# Reshaping a Nanobody Against a DUF1987 Protein

A methionine near the end of a target helix is the landmark of this site, surrounded by side chains from the nanobody's loops and framework. The target is a DUF1987 domain-containing protein from Bacteroidota, possibly just one domain of it.

Target sequence: MEELYIPGSDKTFTFNLKPGYIHIQGCSYPSNASVYFKPAHEWVKKYAEHPETVTILDCDFLCCDSSSARELTDLLHTLMKGINMAGKELKVRWRTDDDEDLLALAETIEERLNLRFEYYK

Starting nanobody: QVQLVESGGGLVQAGDSLRLSCAASGRTDSIQFIGWFRQAPGKERERVASIFISEGEIDYADSVKGRFTISRDNAKRTLYLQMNTLKPEDTAVYYCAAYDGYGKAYWGQGTQVTVSS

The two are predicted to dock like this:
């Protein structure tokens, strides 16, 4: 599986998509989140067919609007389902700071997917 | 921590049925995914059937669709695999697997199913 680097802007996440290690960072509040996330969704769908033994998703966010949050939740759901069906493991790491909105987002995704994140920093 | 113990395997003839059981104990309230995998000698482990708990979504491998049925009894904390119309190709060690919310996989020790022609 080839690596994919999607450089971000002031309005979009940077995605560093590597087999076994997925790093998403920055801020995302674009007017067209579904279009922007599409390459990441496609990569994750393909990766999840033959994932590494352990995959780490590293969520390193500064801000995230509601449309980006929905796309992120869908991306994580696709990744989780494919990895579990392959008999492999997924670990989600979420960088903790004092941002109450980002923590609330993390907790919302955890509840929706019945998944627990490993908080760091 | 989750403990899984499989049972119900054995030697049967082609066309027979078997029912496998997987008894779960420990911290089972955090399980998001539970299912059956199998591994034949010299082959990679493959998924047979699975349930995503929160959605109730059931998925089958194409090779067993229509012949195998996965189910569970929450009161008994037990997962079942009903295997009908067994074929020699179904010969494998069958494993129960569960994933907790942190992504940790728990595996049973397996139960052997052997289907003679």
């Amino acid at each position: 599986m080839e690596e994919l680097y999607i450089p971000g802007s002031d309005k979009t996440f940077t995605f560093n998509l590597k087999p076994g290690y997925i790093h998403i960072q920055g801020c995302s509040y674009p007017s067209n989140a579904s279009v922007y996330f599409k390459p990441a969704h496609e990569w994750v769908k393909k990766y999840a067919e033959h994932p590494e033994t352990v995959t780490i998703l590293d969520c390193d966010f500064l801000c995230c609007d509601s449309s980006s949050a929905r796309e992120l939740t869908d991306l994580l759901h696709t990744l989780m389902k494919g990895i579990n069906m392959a008999g492999k493991e997924l670990k989600v790491r979420w960088r903790t700071d004092d941002d109450e909105d980002l923590l609330a987002l993390a907790e919302t995704i955890e509840e929706r997917l019945n998944l627990r994140f490993e908080y760091y920093k | 921590q989750v403990q899984l113990v499989e049972s119900g395997g054995g030697l049967v003839q082609a066309g027979d049925s078997l029912r496998l059981s997987c008894a779960a104990s420990g911290r089972t309230d955090s399980i998001q995914f539970i299912g059956w995998f199998r591994q034949a000698p010299g082959k990679e482990r493959e998924r047979v059937a699975s349930i995503f708990i929160s959605e109730g979504e059931i998925d089958y491998a194409d090779s067993v669709k229509g012949r195998f049925t996965i189910s569970r009894d929450n009161a008994k904390r037990t997962l079942y695999l009903q295997m009908n119309t067994l074929k020699p190709e179904d010969t494998a060690v069958y494993y129960c697997a569960a994933y907790d919310g942190y992504g940790k996989a728990y595996w049973g020790q397996g139960t052997q199913v052997t289907v003679s022609s």

Every structure and binding verdict here comes from computation, not experiment. Numbering runs sequentially along each chain and follows no antibody scheme.

That methionine, target M85, shares its helix with H77, K81 and N84, and the binder's CDR1 and CDR2 lie against this stretch. CDR3 reaches the target strand at E89 and the loop around R116. Each round modifies the baseline, meaning the best design so far.

## 1. F52S

F52S, in CDR2, gives a poorer predicted binder than the starting design, which remains the baseline. The phenylalanine ring rests against target K81, N84 and M85. Serine is small and polar, so it probably cannot cover the methionine or the hydrocarbon stem of the lysine. The variant has no reliable modelled pose to confirm this.

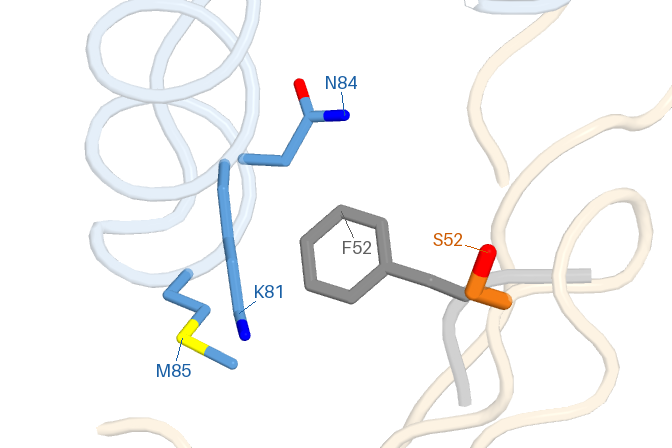
F52S, with the old side chain in gray, the new one in orange, and target K81, N84 and M85 in blue. Only one of the repeated predictions is pictured each time, with dashes for its possible hydrogen bonds; the description keeps to bonds found in a majority of the models.

## 2. E55I + Y102L

With E55I + Y102L, predicted affinity is much lower, and neither substitution is kept. In the baseline, E55 in CDR2 hydrogen-bonds to target H77, while Y102 in CDR3 lies against target R116. Isoleucine cannot form that bond, and leucine lacks the flat ring that suits an arginine. Either loss could matter, but the new complex is too uncertain to interpret.

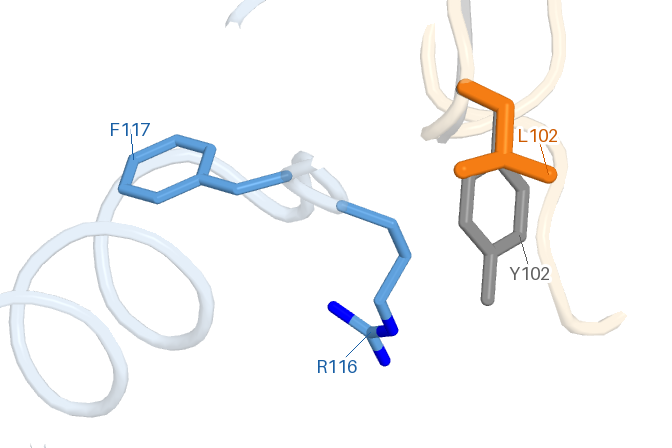
Y102L beside target R116 and F117.

## 3. F33V + E55Q

F33V + E55Q underperforms badly in silico and is dropped. Valine shortens the CDR1 side chain that covers target N84 and M85. Glutamine could still hydrogen-bond to target H77, but it removes a negative charge from CDR2. The nanobody cannot be placed with confidence, and the cost of each substitution is unknown.

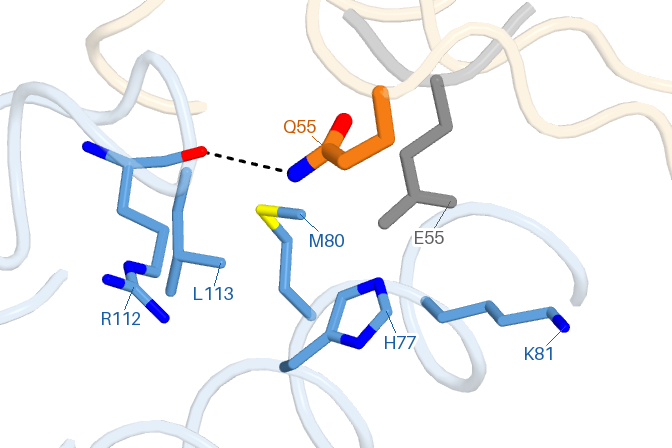
E55Q with target H77, M80, K81, R112 and L113.

## 4. F52N + Y102L

Combining F52N + Y102L makes a far poorer predicted binder, so the starting design stands. The binder gives up aromatic rings on both sides of the site, against the target helix and against target R116. Lost packing is a plausible cause, although no dependable pose shows where the replacements sit.

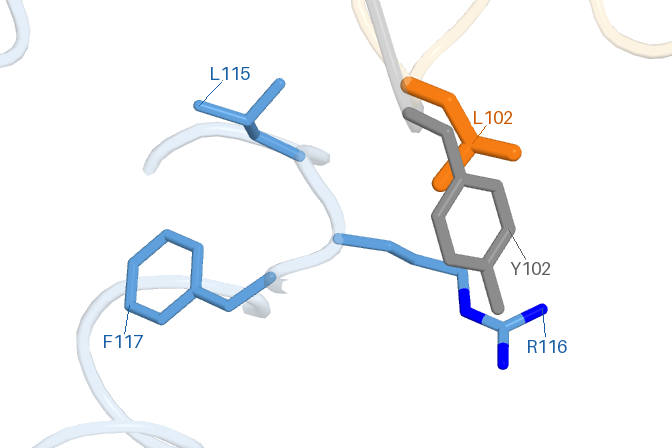
Y102L near target L115, R116 and F117.

## 5. G101N

G101N, in CDR3, gives a far better predicted binder and becomes the baseline. Glycine forms a backbone-to-backbone hydrogen bond with target R116. Asparagine preserves it and adds a side chain that lies against the same arginine. The gain may come from this extra contact, and perhaps from a steadier loop, since asparagine allows less backbone freedom than glycine.

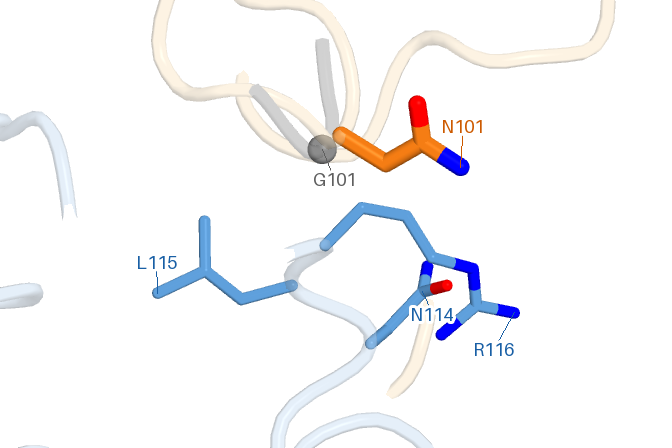
G101N alongside target N114, L115 and R116.

## 6. N101Y

Predicted affinity is lower with N101Y, and the baseline keeps its asparagine. Tyrosine retains the backbone bond and the packing with target R116, and it also reaches target N114. These contacts do not explain the decline. One possibility is that this polar loop accommodates a compact amide more easily than a bulky ring.

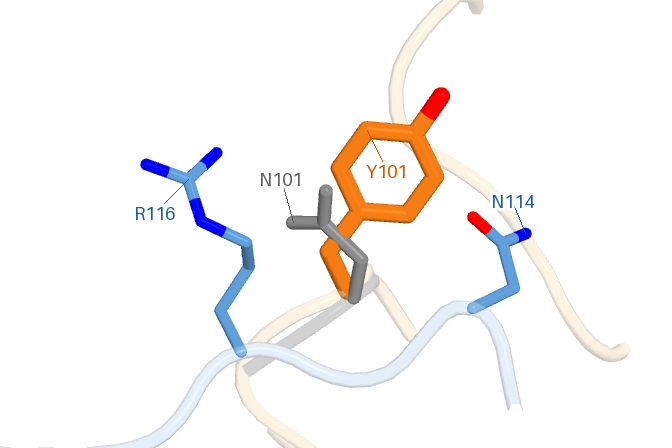
N101Y with target N114 and R116.

## 7. G103R

G103R, further along CDR3, underperforms by a wide margin in silico and is discarded. Glycine only grazes target E89, L90 and L115. Arginine presses against target M80, L90 and L115, and hydrogen-bonds to N84 and the backbones of L113 and N114. Meanwhile, binder Y99 loses its packing against target E89. Fitting a long, charged side chain among hydrophobic residues may cost more than the new bonds return.

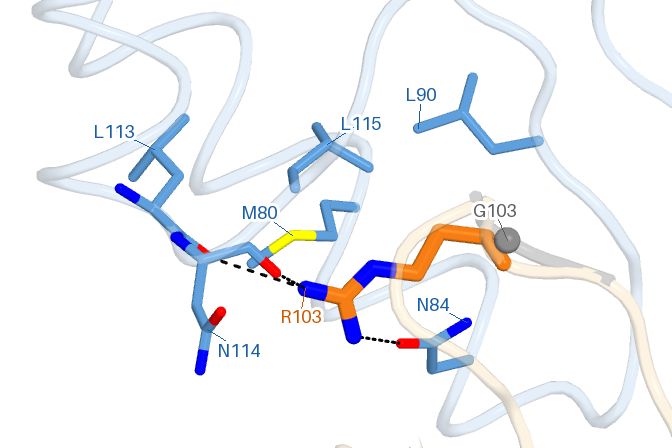
G103R among target M80, N84, L90, L113, N114 and L115.

## 8. N101W + A105N

The CDR3 pair N101W + A105N has much lower predicted affinity and is not carried forward. Tryptophan keeps the contacts with target R116 and adds packing and a hydrogen bond to target N114. Binder N105 meets target E89 much as alanine does, yet binder Y99 no longer rests on that glutamate. Extra bulk at either position may shift the loop, but this round cannot separate them.

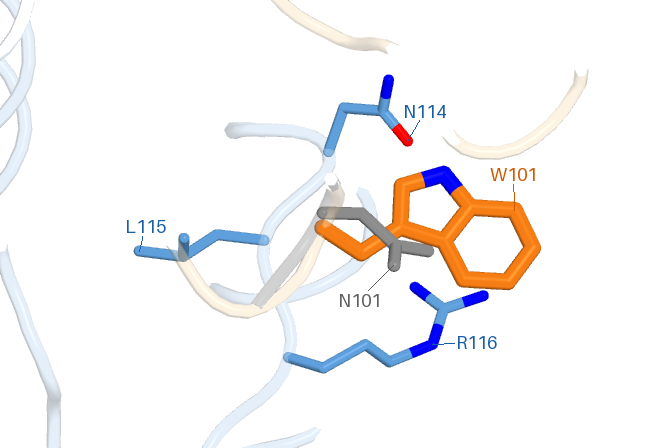
N101W next to target N114, L115 and R116.

## 9. K104R

K104R yields a poorer predicted binder, so lysine stays. At this CDR3 position, both side chains are positive and both make only glancing contact with target E89. Neither forms a salt bridge with it in the model, and the contacts offer no explanation for the difference.

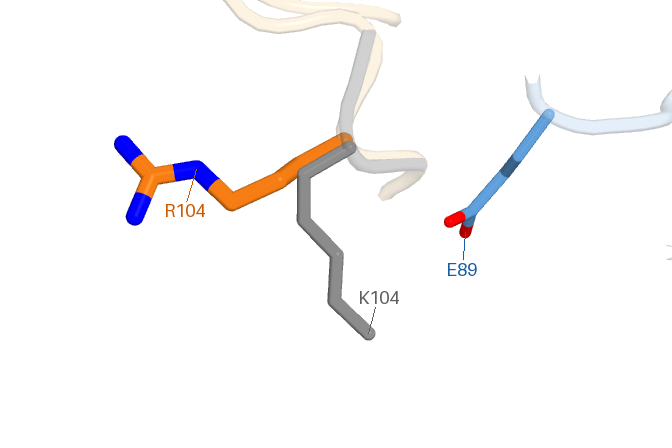
K104R and target E89.

## 10. F33A

With F33A alone, predicted affinity falls steeply, leaving the baseline unchanged. Phenylalanine covers target N84 and M85, whereas alanine scarcely reaches N84. Its neighbours adjust: framework F37 gains contact with target M85 and A86, and binder Y99 bonds to the N84 backbone. However, binder F52 loses its packing with target N84, as Y99 does with target K88 and E89. A methyl group seems too little to engage the helix here.

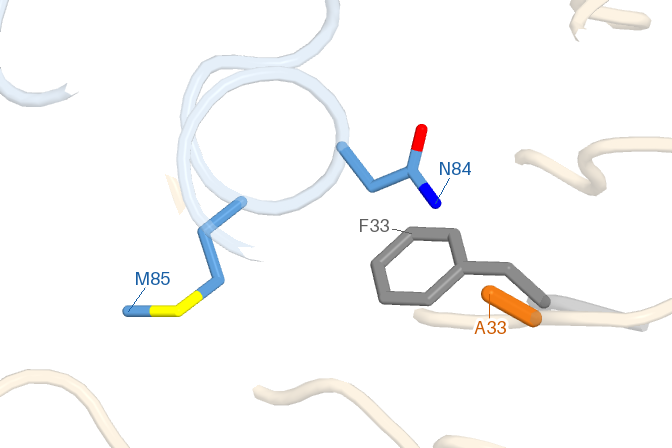
F33A facing target N84 and M85.

## 11. G103N

G103N outperforms the baseline in silico and is carried forward with G101N. Where glycine hardly meets the target, asparagine hydrogen-bonds to target N84 and the L90 backbone while nestling against L90 and L115. The backbone of binder Y102 also gains a bond to target K91. Compared with arginine, a short, neutral amide appears able to satisfy the polar groups here without burying a charge.

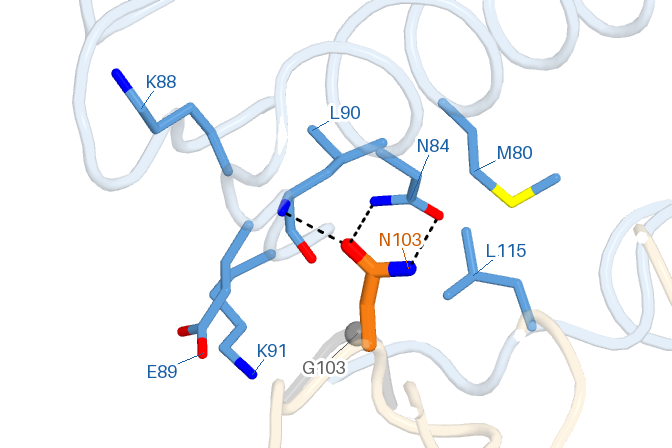
G103N amid target M80, N84, K88, E89, L90, K91 and L115.

## 12. F33N + Y102W

Predicted affinity is higher with F33N + Y102W, and both join the baseline. Binder N33 trades the ring's packing for a hydrogen bond to target N84, something an alanine side chain cannot offer. Tryptophan keeps an aromatic face against target R116, along with the backbone bond to target K91.

Elsewhere, binder Q32 now touches target M80 and bonds to the L113 backbone, and binder E55 settles against target H77. Neither substitution is tested alone, so the credit belongs to the pair.

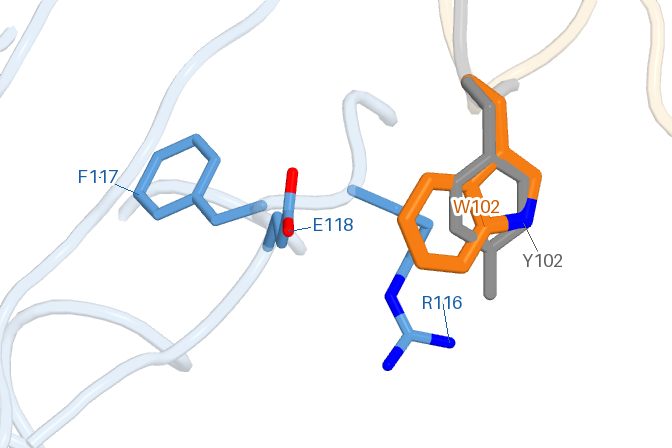
Y102W beside target R116, F117 and E118.

## 13. F52G

F52G underperforms in silico and is set aside. The ring's packing against target K81 and M85 disappears, and glycine makes no consistent contact in its place. CDR1 is affected too: Q32 lets go of target M80 and L113, and N33 loses its bond to target N84. This suggests that F52 both covers the helix and helps position the neighbouring binder loop.

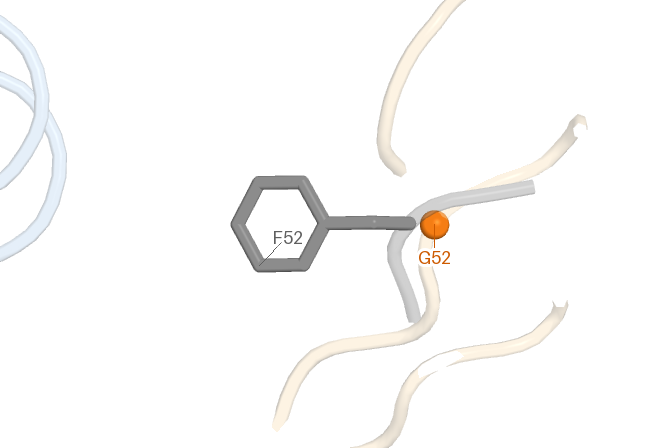
F52G, with the old binder laid onto the new pose and no target residue near enough to draw.

## 14. A105T

A105T produces a much poorer predicted binder, and alanine is retained. Binder A105 sits against target E89 and hydrogen-bonds to it through its own backbone, while threonine merely brushes it. Binder Y99 also loses E89, and binder Q32 loses target M80 and L113. The branched side chain probably prevents the close approach that the backbone bond requires.

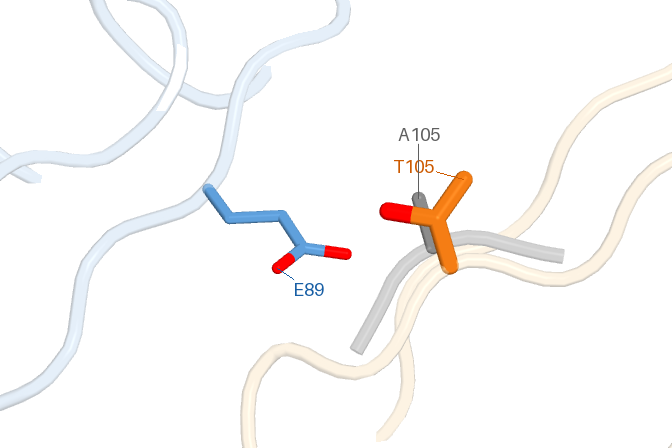
A105T next to target E89.

## 15. N103S

After N103S, predicted affinity is far lower, so the baseline holds. Serine keeps the hydrogen bonds to target N84 and the L90 backbone and still touches L90, but it falls short of L115. Binder Y99 gains packing with target G87 and loses it with E89. Also gone are binder E55's packing against target H77 and binder W102's bond to target K91. Asparagine's reach appears to matter as well as its hydrogen bonds.

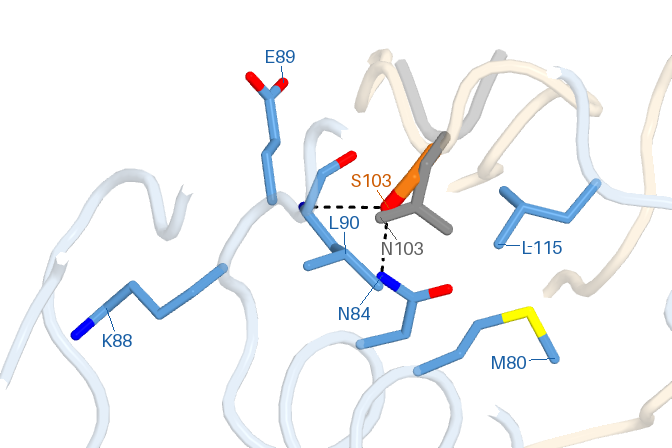
N103S with target M80, N84, K88, E89, L90 and L115.

## 16. A105Y

A105Y underperforms heavily in silico and is rejected. It puts a large ring where alanine fits closely against target E89. The resulting pose is unreliable, so crowding is only an inference, though one consistent with the threonine and asparagine variants at this position.

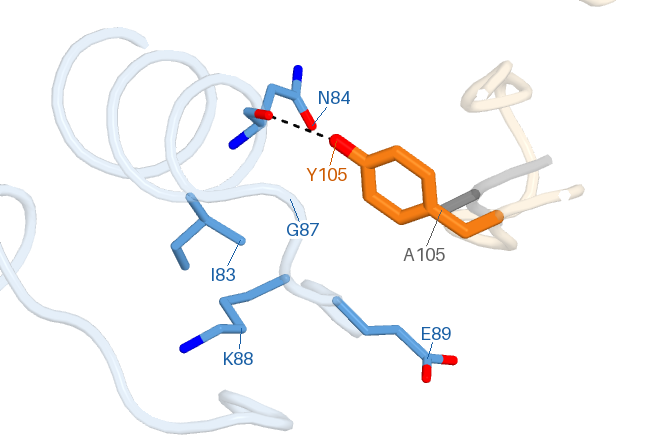
A105Y near target I83, N84, G87, K88 and E89.

## 17. N101D + N103S

The N101D + N103S variant is a far poorer predicted binder and does not replace the baseline. Aspartate retains the contacts with target N114 and R116 and adds a salt bridge to the arginine. Serine again misses target L115, and binder Y99 again exchanges packing with target E89 for G87. Binder Q32 loses its bond to target L113, and binder E55 its packing with target H77.

Because N103S is very costly alone, aspartate cannot be blamed, but its salt bridge does not rescue the pair.

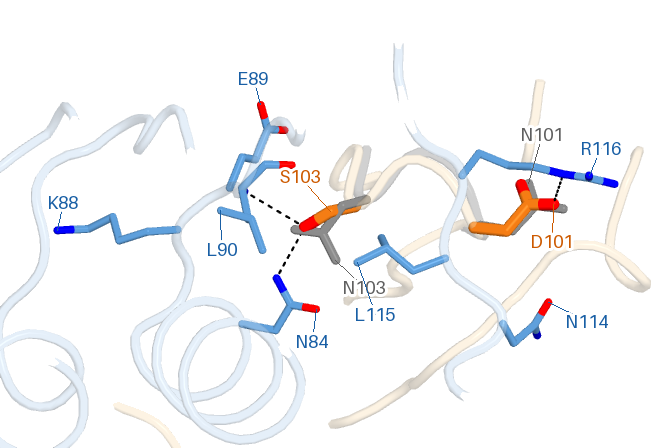
N101D + N103S with target N84, K88, E89, L90, N114, L115 and R116.

## What this target wants from a binder

The best design carries F33N + G101N + Y102W + G103N. It is a far better predicted binder than the start, and its interface is modelled with confidence.

Final nanobody: QVQLVESGGGLVQAGDSLRLSCAASGRTDSIQNIGWFRQAPGKERERVASIFISEGEIDYADSVKGRFTISRDNAKRTLYLQMNTLKPEDTAVYYCAAYDNWNKAYWGQGTQVTVSS

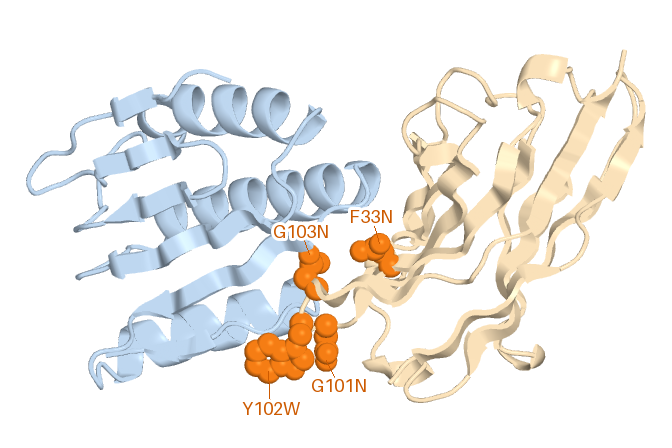
The whole final complex, with the target in pale blue, the binder in pale orange and side chains that differ from the start as orange spheres.

Along the target helix, the predictions favor a ring at binder position 52 to cover K81 and M85. Position 33 appears to need a side chain that engages target N84, either phenylalanine by packing or asparagine, tested only with W102, by hydrogen bonding. Binder E55 and E57 pair with target H77 and K81, while binder F37, R47, D59 and W107 cover the patch around target M85 and G87.

In CDR3, they favor compact, neutral amides in place of glycine: N101 against target R116, and N103 linking target N84 to L90 while reaching L115. They also favor keeping an aromatic residue at 102 against target R116, alanine at 105 beside target E89, and lysine at 104. Binder Y99 deserves attention, since every variant that loses its packing with target E89 has much lower predicted affinity.

The predictions argue against stripping the ring from 52, putting alanine at 33, adding bulk at 101 or 105, and using arginine or serine at 103. They favor side chains that fit their own spot and preserve neighbouring interactions over those that simply add contacts.